Engineer: The target is a bacterial regulatory protein of the ArsR family: MLNDKNKKLLSLFSENKVLILKSLYECRENTCGCDLVATLGIPKNLVSYHLKQLREIGVVEETRCGKTKSYKIVDDEIERVGAILKIVELV
The starting nanobody, numbered sequentially, is: QVQLQESGGGLVQPGGSLRLSCSASGSISSAFLMGWYRQALGKQRELVANIDSDGDTDYIDSVKGRFTISRDNAKNMVYLQMNSLKPEDTAVYFCNAVYDDPYNPYDEVSYWGQGTQVTVSS

Analyst: All structures and outcomes here are computed predictions, untested by experiment.

Engineer: Good or bad for binding: Val98Ile + Asp100Tyr + Tyr106Gln? In the binder's CDR3, Val98 has no steady contact and Asp100 hydrogen-bonds to target Tyr49. Tyr106 hydrogen-bonds to target Asp4 and Lys17 and lies against Asp4, Lys7, Lys8 and Ile57.

Analyst: Predicted to be bad, with no reliable pose. Losing Tyr106's broad ring may contribute. The starting design remains the parent.

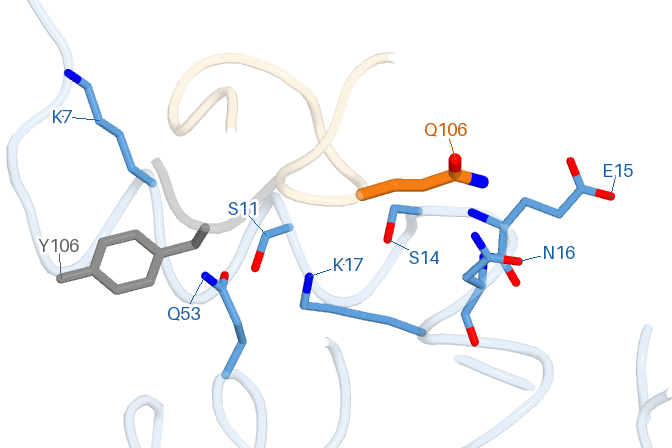
Tyr106Gln overlaid on the parent's pose near target Lys7 and Lys17, with the old side chain gray, the new orange and target residues blue. In every panel, a dashed line is a polar contact in that particular model; the text counts only contacts that most of the models share.

Engineer: Is Asp58Tyr + Tyr106Trp + Asp107Thr an upgrade? Besides replacing Tyr106, it changes CDR2's Asp58, against target Lys44, and CDR3's Asp107, against target Ser11.

Analyst: No, a predicted downgrade. Position 106 stays aromatic, yet the placement is uncertain, and no single mutation can be blamed.

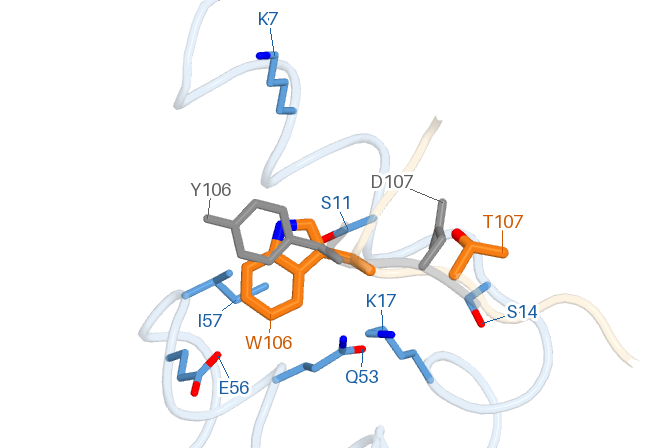
Tyr106Trp and Asp107Thr with target Lys7, Ser11 and Ile57.

Engineer: Predict how Leu33Tyr + Asp100Gly + Tyr106Arg shifts affinity. Alongside those two CDR3 sites, it alters CDR1's Leu33, which touches target Asn45 and Leu46.

Analyst: Downward; predicted affinity drops, and no convincing pose emerges. Glycine cannot supply Asp100's side-chain bond, and the target's lysines may repel arginine.

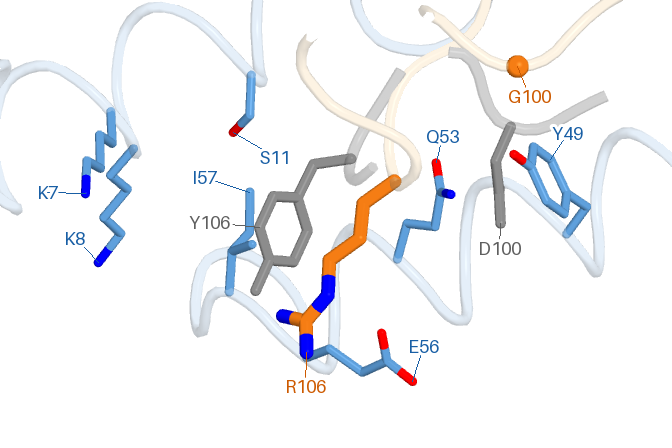
Tyr106Arg and Asp100Gly with target Lys7, Lys8 and Tyr49.

Engineer: How does Asp58Asn + Asp107Glu + Glu108Asp affect the thermodynamic favourability of binding? The aspartates touch target Lys44 and Ser11, while CDR3's Glu108 hydrogen-bonds to target Asn16 and His50.

Analyst: It is predicted to go down. The swaps are conservative, but without a dependable pose the cause is unclear.

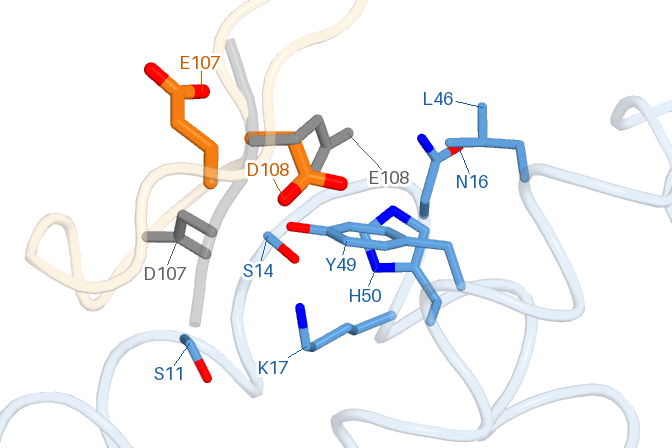
Glu108Asp and Asp107Glu overlaid on the parent's pose near target Ser11, Asn16 and His50.

Engineer: Would Asp100Glu + Tyr103Ile hurt the binder's grip? Asp100 bonds to target Tyr49, and CDR3's Tyr103 makes a backbone hydrogen bond with target Lys7.

Analyst: Yes, binding is expected to weaken, and the pose is unresolved. Either mutation could be responsible.

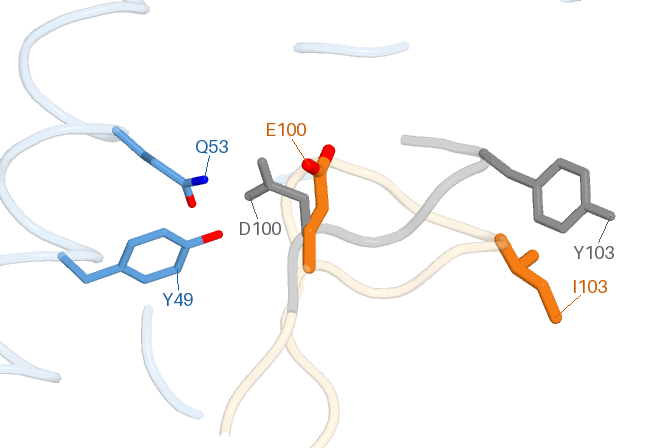
Asp100Glu and Tyr103Ile with target Tyr49 and Gln53.

Engineer: Good or bad: Asp100Glu alone, at that same bond to target Tyr49?

Analyst: Bad, by prediction, again with no trustworthy pose. Glutamate keeps the charge but adds a carbon, so the bond probably depends on aspartate's shorter reach.

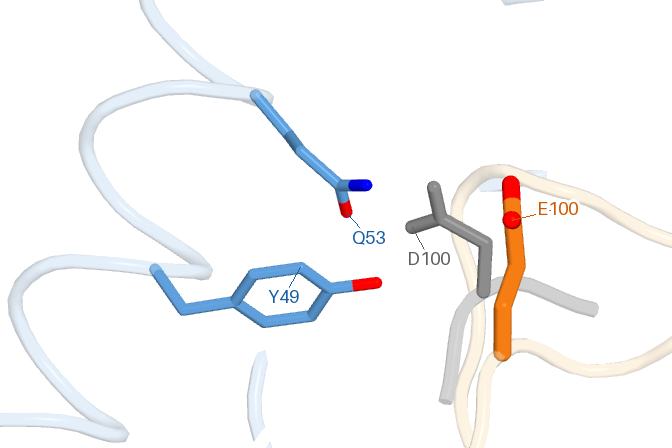
Asp100Glu with target Tyr49 and Gln53.

Engineer: Is Phe32Ile + Leu33Ile + Glu108Tyr an upgrade? CDR1's Phe32 rests on target Tyr49, Leu33 on Asn45 and Leu46, and Glu108 bonds to Asn16 and His50.

Analyst: No, a computed downgrade, without a settled pose. Isoleucine branches close to the backbone and may fit CDR1 poorly, though the three effects cannot be separated.

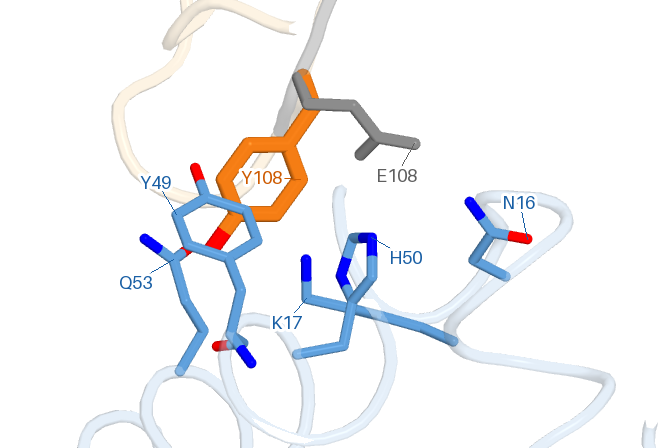
Glu108Tyr overlaid on the parent's pose near target Asn16 and His50.

Engineer: Which way does Phe32Tyr shift affinity, given that ring's contact with target Tyr49?

Analyst: Downward, in the prediction, and the pose is uncertain. Only a hydroxyl is added, suggesting this spot suits a wholly nonpolar ring.

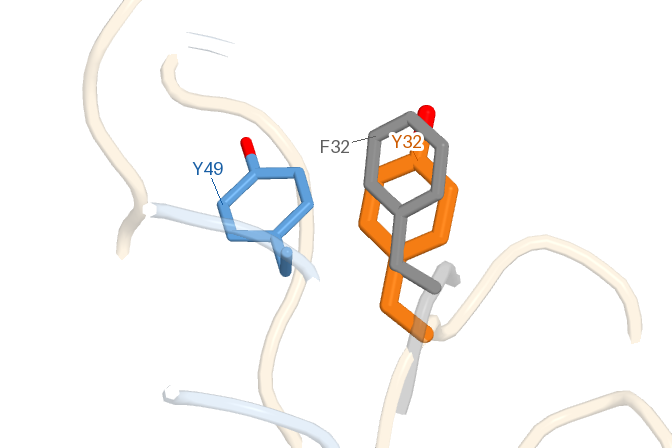
Phe32Tyr with target Tyr49.

Engineer: How does Val109Thr affect the favourability of binding? This CDR3 valine has no steady target contact.

Analyst: Predicted favourability falls, with no reliable placement. The contacts don't explain why, and the starting design is still the parent.

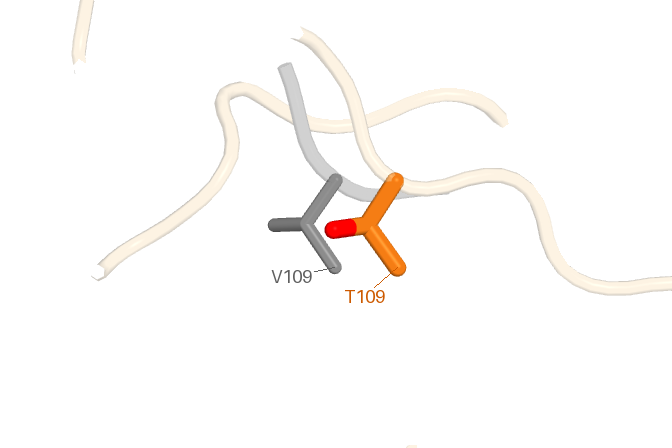
Val109Thr, with no target residue close enough to draw.

Engineer: Would Asp58Ile + Val98Gln + Asp107Phe hurt the grip? The aspartates touch target Lys44 and Ser11, and Val98 has no regular partner.

Analyst: No, it is predicted to improve it greatly, and this becomes the parent. Ile58 lies against target Lys44 and Asn45, Gln98 grazes Leu46, and Phe107 covers Leu10, Ser11 and Ser14. Binder Tyr106 gains target Gln53 but lets go of Asp4 and Lys7. Nonpolar groups probably cost less to bury than the aspartates did, though no mutation earns the credit alone.

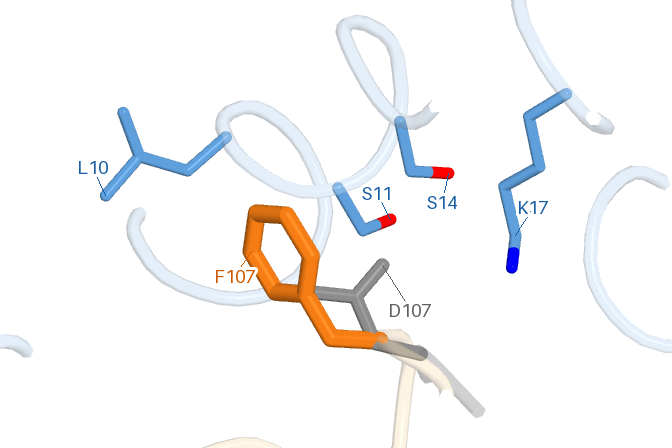
Asp107Phe with target Leu10, Ser11 and Ser14.

Engineer: Good or bad: Phe32Met + Ile58Trp? Phe32 now touches target Leu46 and Tyr49, and Ile58 touches Lys44 and Asn45.

Analyst: Very bad, as modelled. Met32 keeps only Tyr49, and Trp58 shifts to target Pro43. Binder Asn50 also reaches Pro43, while Glu108 loses its bond to target His50. Tryptophan may be too bulky for isoleucine's place.

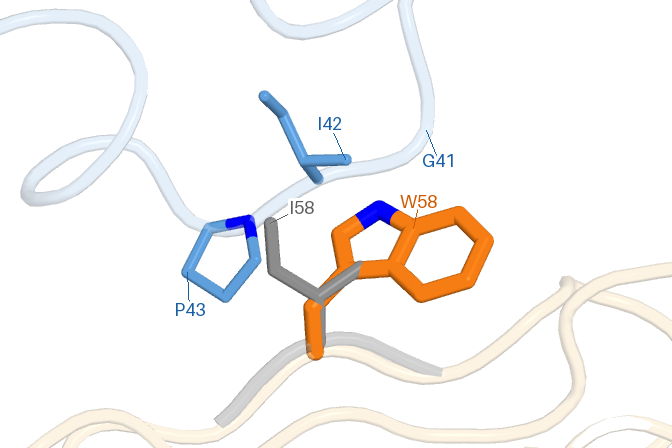
Ile58Trp near target Gly41, Ile42 and Pro43, with the old binder overlaid on the new pose.

Engineer: Is Glu108Ser an upgrade? The glutamate hydrogen-bonds to target Asn16 and His50.

Analyst: Yes, a predicted upgrade, and the new parent. Ser108 only brushes His50, so the contacts alone don't explain the gain. Perhaps those bonds never repaid the cost of stripping water from a charged group.

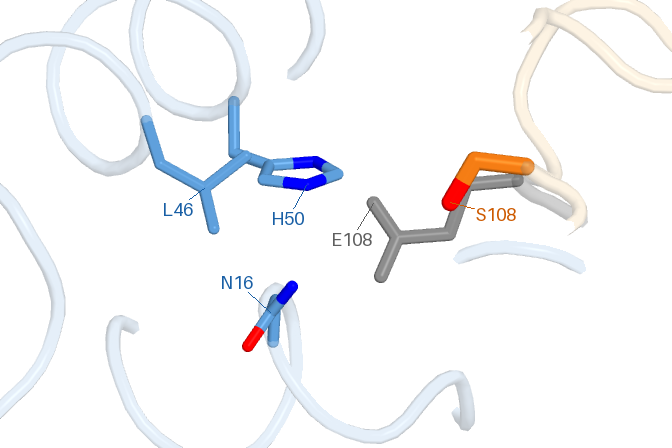
Glu108Ser with target Asn16, Leu46 and His50.

Engineer: Predict how Phe32Leu + Asp52Met + Ile58Glu shifts affinity. Phe32 touches target Leu46 and Tyr49, Ile58 rests on Asn45, and CDR2's Asp52 just grazes Asn45.

Analyst: Sharply downward, by prediction. Yet Leu32 keeps both partners, Met52 meets target Asn45 and Tyr49, and Glu58 touches Pro43 and bonds to the backbone of Lys44 and Asn45. Burying a charge or losing the ring may outweigh the added contacts.

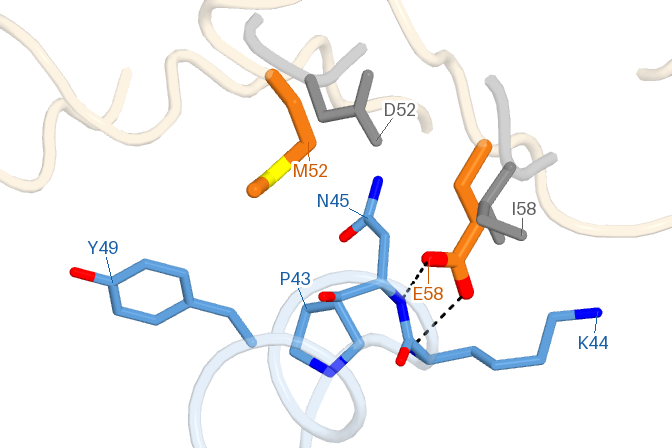
Ile58Glu and Asp52Met with target Pro43, Lys44, Asn45 and Tyr49.

Engineer: How does Pro105Arg + Phe107Leu affect the favourability of binding? CDR3's Pro105 has a backbone hydrogen bond with target Gln53, and Phe107 covers Leu10, Ser11 and Ser14.

Analyst: It is computed to rise, so both mutations carry forward. Arg105 keeps the backbone bond and adds a salt bridge to target Glu56, while Leu107 touches only Ser11. The charge pairing plausibly helps, but it is not isolated.

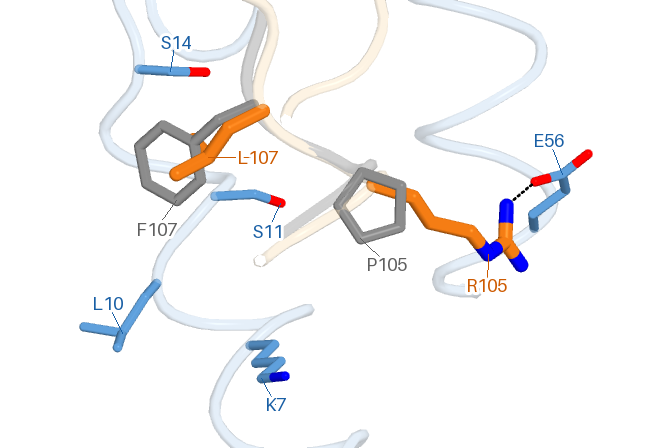
Phe107Leu and Pro105Arg with target Leu10, Ser11, Ser14 and Glu56.

Engineer: Would Ile58Asn + Tyr103Gly + Leu107Asp hurt the grip? These residues meet target Asn45, Lys7 and Ser11, respectively.

Analyst: Yes, predicted binding weakens greatly. The pose changes, and none of the new residues holds a steady contact. Two nonpolar patches turn polar, and glycine may loosen the loop.

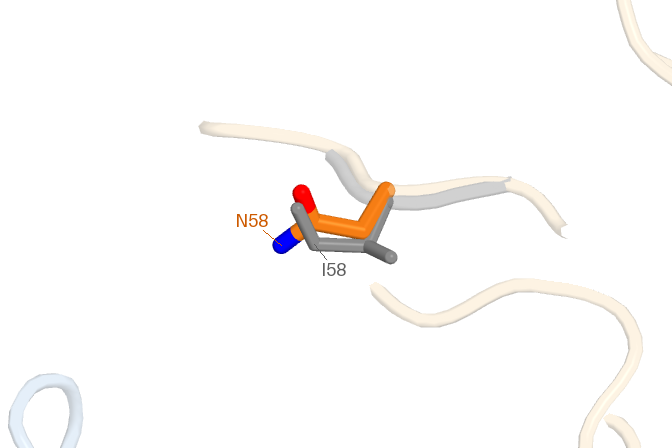
Ile58Asn, with the old binder overlaid on the new pose and no target residue close enough to draw.

Engineer: Good or bad: Phe32Asn + Asn104Ser? Phe32 rests on target Tyr49, while CDR3's Asn104 lies against target Lys7 and bonds to its backbone.

Analyst: Predicted to be very bad, with no credible pose. Asparagine lacks the nonpolar ring, and serine may be too short to reach Lys7.

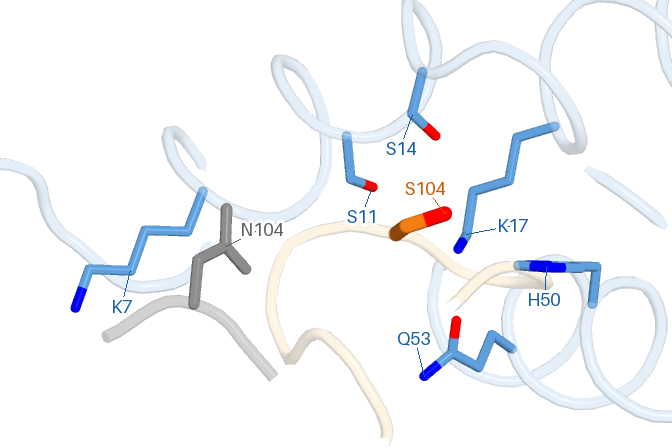
Asn104Ser overlaid on the parent's pose near target Lys7 and Ser11.

Engineer: Is Leu33Asn + Asp56Gln an upgrade? Leu33 touches target Leu46, and CDR2's Asp56 skims target Asn45.

Analyst: No, a large predicted downgrade, leaving the pose undetermined. Disrupting the nonpolar pairing of two leucines is a plausible cause, though Asp56Gln could contribute.

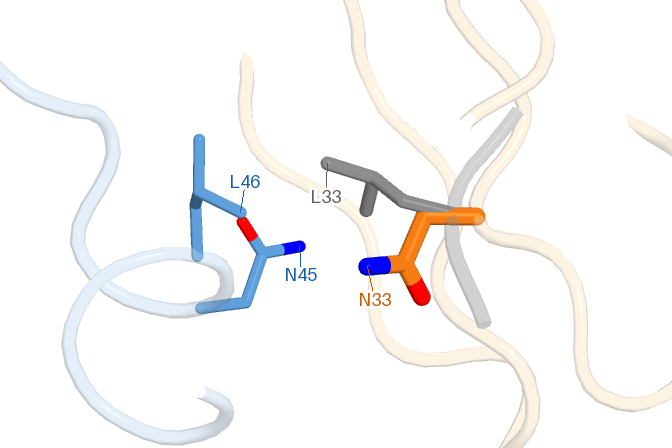
Leu33Asn overlaid on the parent's pose near target Asn45 and Leu46.

Engineer: Which design is best overall?

Analyst: The one carrying Asp58Ile + Val98Gln + Pro105Arg + Asp107Leu + Glu108Ser. It is predicted to bind far better than the start, with a confidently modelled interface.
Its sequence is: QVQLQESGGGLVQPGGSLRLSCSASGSISSAFLMGWYRQALGKQRELVANIDSDGDTIYIDSVKGRFTISRDNAKNMVYLQMNSLKPEDTAVYFCNAQYDDPYNRYLSVSYWGQGTQVTVSS

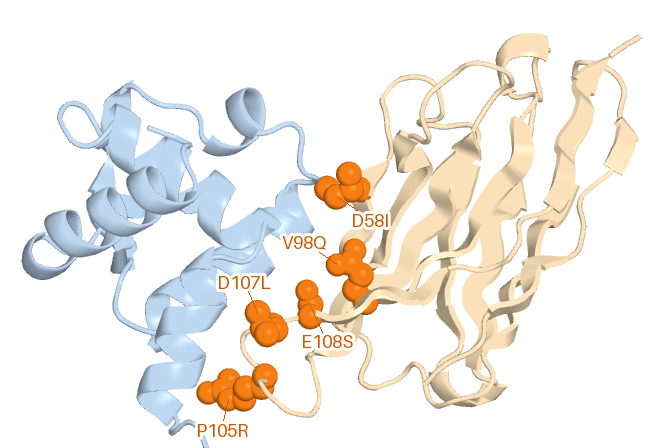
The final complex, with the target pale blue, the binder pale orange and side chains that differ from the start as orange spheres.

Engineer: What does this target want from a binder?

Analyst: Around target Pro43, Asn45, Leu46 and Tyr49, the predictions favor nonpolar Phe32, Leu33, Ile58 and framework Leu47, with hydrogen bonds from Asn50 and the short Asp100. Elsewhere in CDR3, they favor Tyr103 and Asn104 at target Lys7, Tyr106 against Lys8 and Ile57, a positive residue at 105 facing Glu56, a nonpolar one at 107 over Ser11, and a small, neutral serine at 108.

They argue against lengthening Asp100, adding a hydroxyl to Phe32, or swapping Val109 for threonine. With less certainty, since those mutations come in groups, they also disfavor replacing Tyr106, putting polar or very bulky residues at 58, and making 33 or 107 polar.